Side-chain replacements in a minibinder against a DUF1684 protein

The target was a DUF1684 domain-containing protein from unclassified Candidatus Bathyarchaeota.

Target sequence: MSKDEVQSVLHWREEKDQAFKGHFASPIPENMRGQFSGLNYYPVNPSYRLLCRLNKYPNPASVMMMTSTGEEREYLKVGHFSFIIGGKTHTLHAYKDLRQEASEKESLFIPFRDSTSGIETYEASRYLEIEETKEGEFLVDFNKAYNPFCAYTDTYSCPLPPRENWLEVEIKAGERKYIE

Starting minibinder sequence: GEEEEEEEEELSKYAPPWMRQQILSIRSAIKKKLMKKFGVEDDEEIDKWLSKQFNKQFKEYSEQKKSGTPTKTSEEFEKELYENFKEFLKERQ

Modelled complex:
Amino acid sequence: MSKDEVQSVLHWREEKDQAFKGHFASPIPENMRGQFSGLNYYPVNPSYRLLCRLNKYPNPASVMMMTSTGEEREYLKVGHFSFIIGGKTHTLHAYKDLRQEASEKESLFIPFRDSTSGIETYEASRYLEIEETKEGEFLVDFNKAYNPFCAYTDTYSCPLPPRENWLEVEIKAGERKYIE
Amino acid sequence: GEEEEEEEEELSKYAPPWMRQQILSIRSAIKKKLMKKFGVEDDEEIDKWLSKQFNKQFKEYSEQKKSGTPTKTSEEFEKELYENFKEFLKERQ
């Protein structure tokens, strides 16, 4: 990663901290926002910024994903990414939220767990929201992995990662467990 | 075309990815409320209209933060959505 790419991630984190403290839709309980001092992150690590091609499923299936409140939410399972970490191949399946409006910029949703879950990172899941690059590739950047809103206030309904997205590796990048 | 592309780029600049799942849930809930209140059936144009309203709100929030002006509450935003939805329905006829 270039210096500019690292600084872009750091700027994005700073903007997120400001929004968490002051945005009307912040997941931080209103009575705790005055005390909010920032989110916790791993250092930016170039090894977790991966340029991947989507392995598309020829006939994507609609699936019902369980949420933290016991509700189910419909997603389109569009394909998977394969990548190497620590000399081993790992796979993550990518989903499309069917409530996304057609004229909006398309992004793929990747809920996942890894071996840091419940230790250094949020127990239930972290998320990626990724966009296609100009050449049909996606930037799978775990430095931008983020906590679901239910990590901050448990009344939110948040998709849980299917078992096929439970990685058997530590992803020491992105957002860490929130403490306060 | 080009106006639509510029509008999409501008709106995506203000809609942070880490809010996306929650915003889609809120938008879906509001859509159901609007359809029930005004007696209308589901339509892809309603989805497009709502998307524009939410992206406009995020843009306004970002601009108001930079300038230090008071930001709109979620209650104020929903009230405006109800009023503006009446106009949207009239123009569709």

All structures and outcomes here were computed predictions, not laboratory measurements.

The first variant combined Gln21Lys and Phe58Tyr in the binder, and predicted binding was greatly reduced relative to the starting design, which remained the reference. In the binder's second helix, Gln21 had hydrogen-bonded to target Tyr75 and Glu129, while Phe58 in the third helix had rested against target His23. The variant could not be placed reliably on the target. Lysine cannot accept hydrogen bonds as glutamine does, which may have mattered, but either replacement could have been responsible.

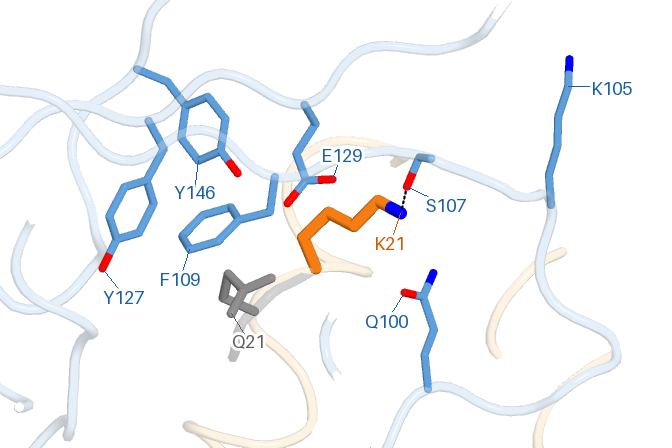
Gln21Lys with target Phe109, Tyr127 and Glu129, showing the old side chain in gray, the new one in orange and target residues in blue. Each close-up shows one of several predicted models, with close polar atoms joined by dashes; the text follows the consensus of the predictions, so the two can differ.

Glu4Tyr, in the binder's first helix, left predicted binding unchanged and was not kept. Neither side chain made a lasting contact with the target, which probably explains why so different a residue was tolerated.

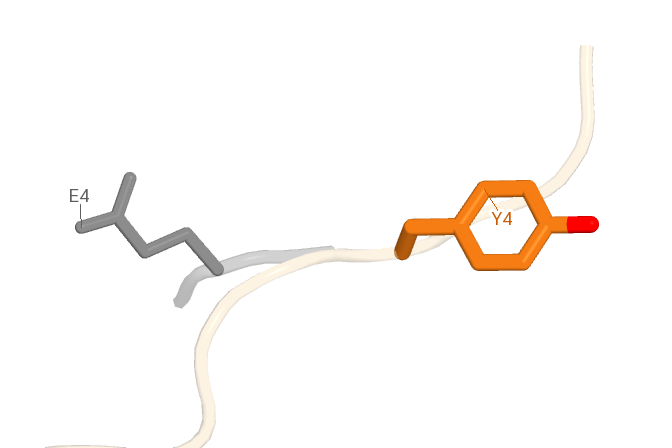
Glu4Tyr, with the old binder laid onto the new pose and no target residue near enough to draw.

Lys72Arg, in a binder loop, was computed to be neutral and was also set aside. It preserved the positive charge, and both side chains only grazed target Phe24.

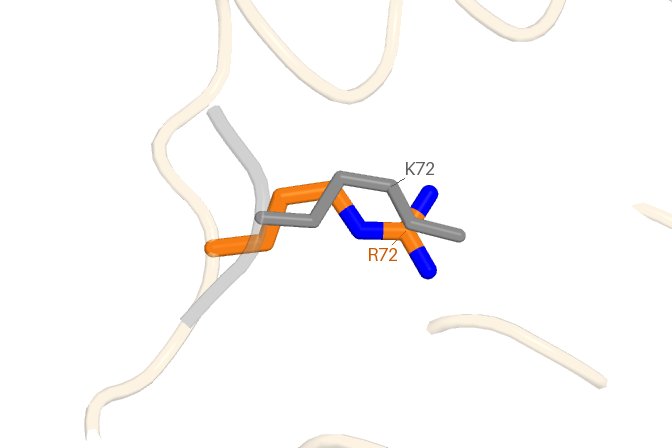
Lys72Arg, with no target residue within drawing distance.

Trp18Tyr outperformed the reference in silico and took its place. From the loop before the binder's second helix, tryptophan had lain against target Trp12, Lys16, Ala19, Phe20, Tyr146 and Phe149. Tyrosine kept these partners except Phe149. Nearby, binder Met19 gained contact with target Ala19, and binder Arg20 formed a salt bridge with target Glu129. A smaller ring may have suited this largely aromatic patch while letting its neighbors settle closer.

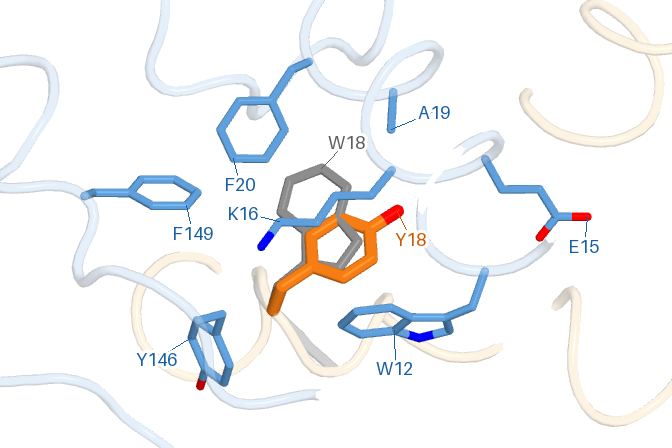
Trp18Tyr with target Trp12, Lys16, Ala19, Phe20, Tyr146 and Phe149.

For Ser51Asn, in the binder's third helix, the predicted effect was negative, so serine stayed. Ser51 had touched target Glu101 and hydrogen-bonded to target Glu104. Asparagine retained only Glu101, and binder Lys48 lost its own contact with that residue. The short hydroxyl seemed to offer a geometry that the longer amide did not reproduce.

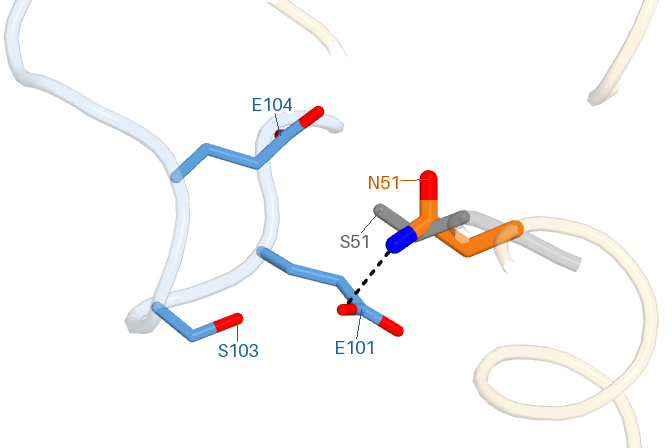
Ser51Asn with target Glu101, Ser103 and Glu104.

Pro17Ala made no appreciable difference to predicted binding and was not adopted. Both residues at this binder loop position touched target Glu129 and made a backbone hydrogen bond to target Tyr146. Proline's ring was apparently unnecessary for either interaction.

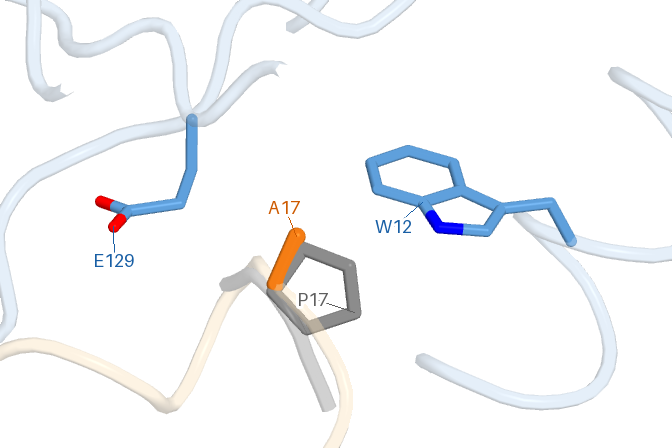
Pro17Ala with target Trp12 and Glu129.

Arg20Glu, in the binder's second helix, was computed to be unfavorable and was discarded. Arginine had made a hydrogen bond to target Ser107 and the salt bridge to target Glu129. Glutamate instead put a negative charge beside Glu129, the binder shifted, and its Pro17 lost the backbone bond to target Tyr146. Turning attraction into repulsion was the likely cause.

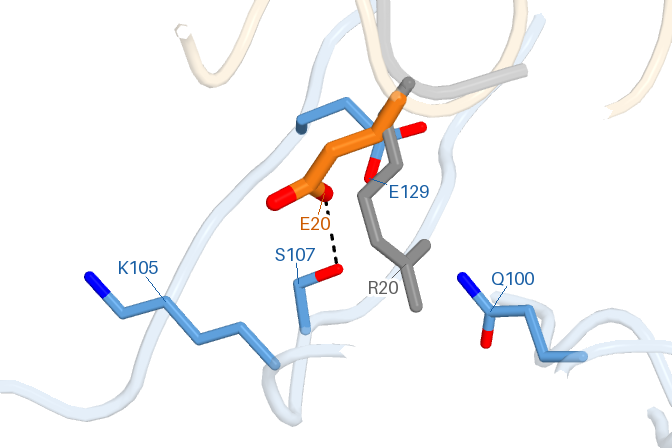
Arg20Glu with target Gln100, Lys105, Ser107 and Glu129.

Phe54Asn, in the binder's third helix, was expected to hurt binding, and the reference stood. Phenylalanine had leaned on target Phe24, whereas asparagine found no stable partner. Binder Met19 also lost contact with target Ala19 and Ala25. A small polar amide was presumably a poor substitute for a ring beside this hydrophobic target loop.

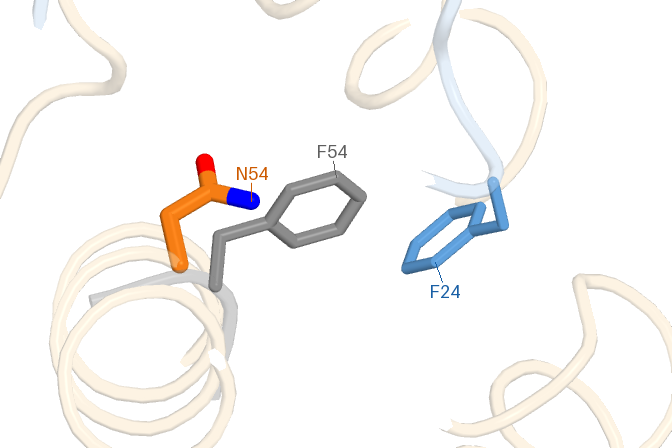
Phe54Asn with target Phe24.

Tyr18Lys underperformed by a wide margin in silico and was dropped. The binder's tyrosine had nestled among target Trp12, Lys16, Ala19, Phe20 and Tyr146, but with lysine no dependable binding arrangement emerged. Losing the ring and bringing a positive charge toward target Lys16 could both have contributed.

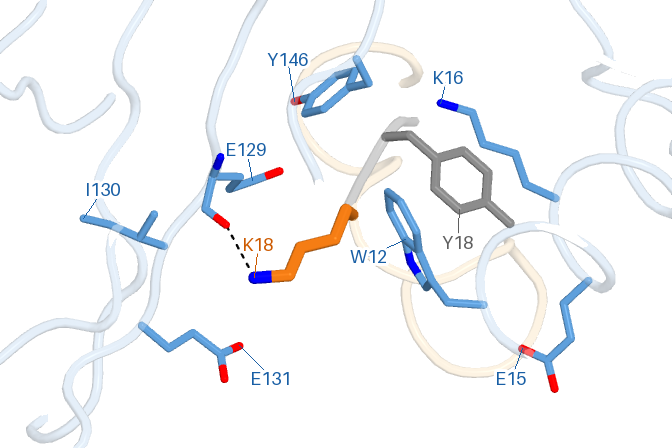
Tyr18Lys with target Trp12, Glu15, Lys16, Glu129 and Tyr146.

Ile26Val and Ala29Tyr were made together in the binder's second helix, and predicted binding improved, so both joined Tyr18 in the reference. Ile26 had only brushed target Ala25, and Ala29 had lacked a consistent partner. In a shifted pose, Val26 met target Phe149 and Tyr156, while Tyr29 lay against target Thr155 and Tyr156. Binder Gln22 gained a hydrogen bond to the backbone of target Phe149, although binder Pro17 and Arg20 lost their bonds to target Tyr146 and Ser107. Broader nonpolar contact plausibly outweighed those losses, but neither replacement was tested alone.

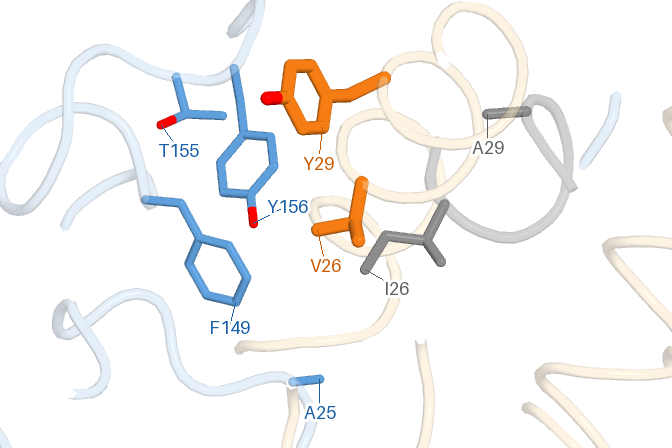
Ile26Val and Ala29Tyr with target Ala25, Phe149, Thr155 and Tyr156.

The predicted effect of Gln57His, in the binder's third helix, was strongly negative, and glutamine was retained. Gln57 had rested on target Phe24, while histidine held no steady contact. Farther away, binder Gln22 lost its bond to the backbone of target Phe149, and binder Ser25 lost one to target Arg73. The stiffer ring may have disturbed the binder's seating, though other contacts formed, and these changes did not fully explain so large a drop.

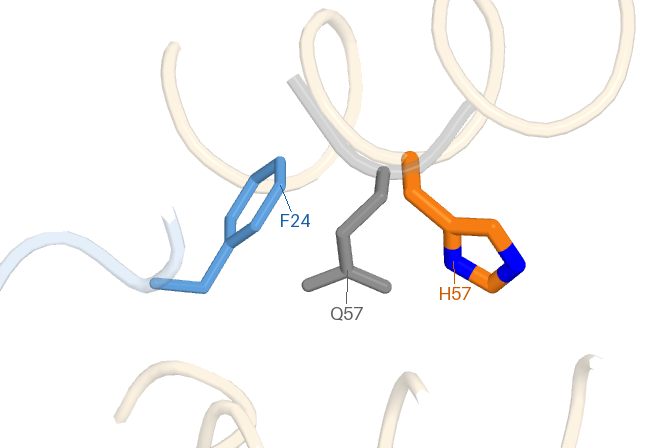
Gln57His with target Phe24.

Pairing Gln22Glu with Ser25Asp in the binder's second helix reduced predicted binding, and the pair was rejected. Glu22 formed a salt bridge with target Lys16, and Asp25 paired with target Arg73 and Arg99. However, the original residues' hydrogen bonds to the target backbone at Phe149 and Ser157 disappeared, and binder Tyr18 lost contact with target Phe20 and Tyr146. The new charge pairs apparently failed to repay the lost bonds and aromatic packing.

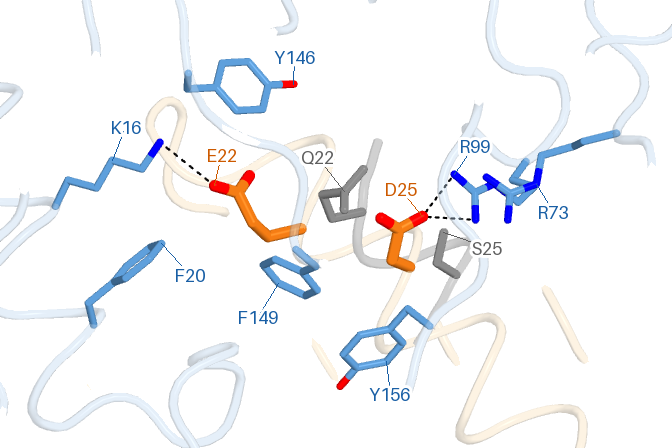
Gln22Glu and Ser25Asp with target Lys16, Arg73, Arg99, Tyr146 and Phe149.

Ser12Ala with Phe58Tyr was computed to be highly unfavorable, and neither was carried forward. In the binder's first helix, alanine gave up only a marginal contact with target Ser103. Binder Phe58 had touched target His23 and Phe24, but tyrosine kept only His23, and binder Tyr61 also lost Phe24. The added hydroxyl may have fitted poorly there. Phe58Tyr had now appeared in two sharply poorer variants, which cast suspicion on it without isolating it.

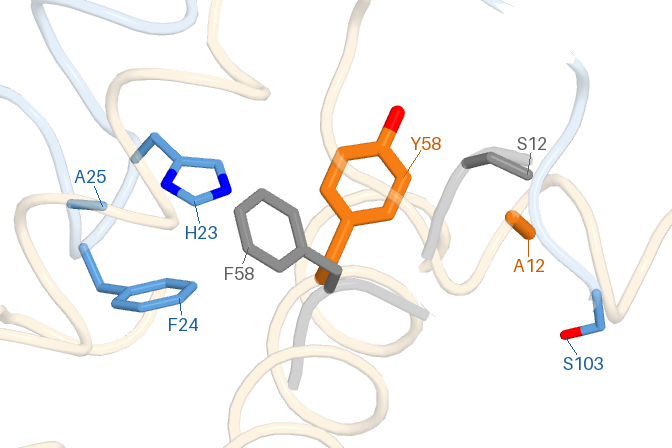
Ser12Ala and Phe58Tyr with target His23, Phe24, Ala25 and Ser103.

With Leu24Phe and Phe58Gly, predicted binding was essentially unchanged, and the reference was kept. In the binder's second helix, the new phenylalanine preserved leucine's contact with target Asp97 and added target Gln100. Glycine lost target His23 and scarcely reached target Phe24. Either gains elsewhere offset that loss, or the ring at binder position 58 was dispensable.

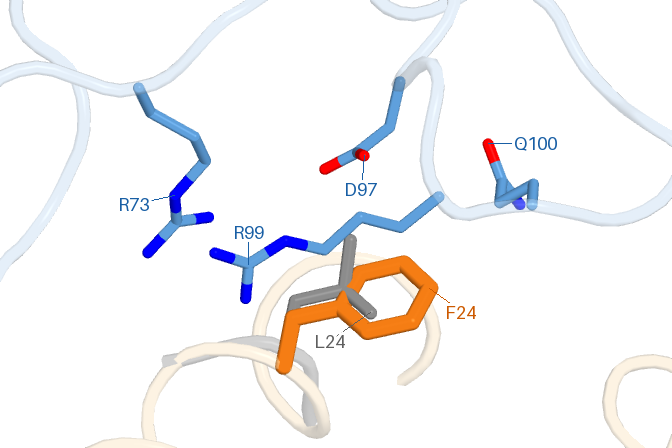
Leu24Phe with target Arg73, Asp97, Arg99 and Gln100.

Tyr18Phe together with Gln22Glu was expected to help binding, and this variant became the reference. The binder shifted, and its ring at position 18 left target Trp12, Lys16 and Tyr146, kept Ala19 and Phe20, and reached His23, Ala25 and Phe149. Binder Glu22 traded glutamine's hydrogen bond to the backbone of target Phe149 for a salt bridge with target Lys16. Removing the hydroxyl may have let the ring take a more hydrophobic seat while glutamate engaged the lysine. The same salt bridge had appeared in the poorer Ser25Asp pairing, so the credit belonged to the combination.

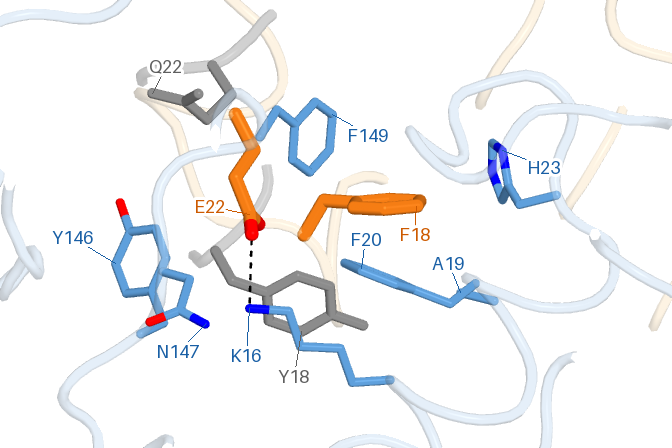
Tyr18Phe and Gln22Glu with target Lys16, Ala19, Phe20, His23, Tyr146 and Phe149.

That design was the best overall and far outperformed the start in silico. Its net replacements were Trp18Phe, Gln22Glu, Ile26Val and Ala29Tyr, and its interface was predicted with confidence.

Final sequence: GEEEEEEEEELSKYAPPFMRQEILSVRSYIKKKLMKKFGVEDDEEIDKWLSKQFNKQFKEYSEQKKSGTPTKTSEEFEKELYENFKEFLKERQ

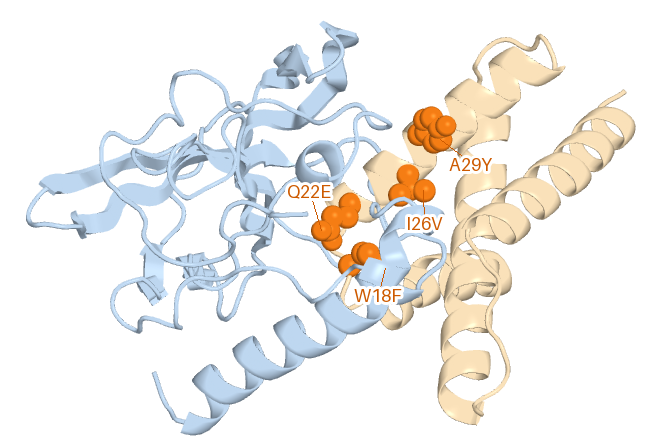
The final complex, with the target in pale blue, the binder in pale orange and side chains that differ from the start as orange spheres.

The predictions favored an interface carried by the binder's loop around position 18 and the helix after it. Position 18 called for an aromatic ring near target Ala19 and Phe20, with tyrosine preferred to tryptophan, and the best result came from phenylalanine paired with a Glu22 facing target Lys16. Arginine suited binder position 20, near target Glu104 and Glu129, and binder Gln21 supplied an amide that bonded to target Tyr75 and Asp97 in the final model. Binder Val26 and Tyr29 together covered target Phe149, Thr155 and Tyr156. A further patch, around target His23 and Phe24, was met by binder rings at Phe58, Tyr61 and Phe77. The predictions also favored keeping binder Ser51, Phe54 and Gln57, although they were not among the final contacts.

On the binder, the predictions argued against lysine at 18, glutamate at 20, asparagine at 51 or 54, and histidine at 57. Lysine at 21, aspartate at 25 and tyrosine at 58 were suspect only from paired replacements. Added salt bridges did not guarantee better predicted binding, and their value seemed to depend on how well the neighboring rings were seated.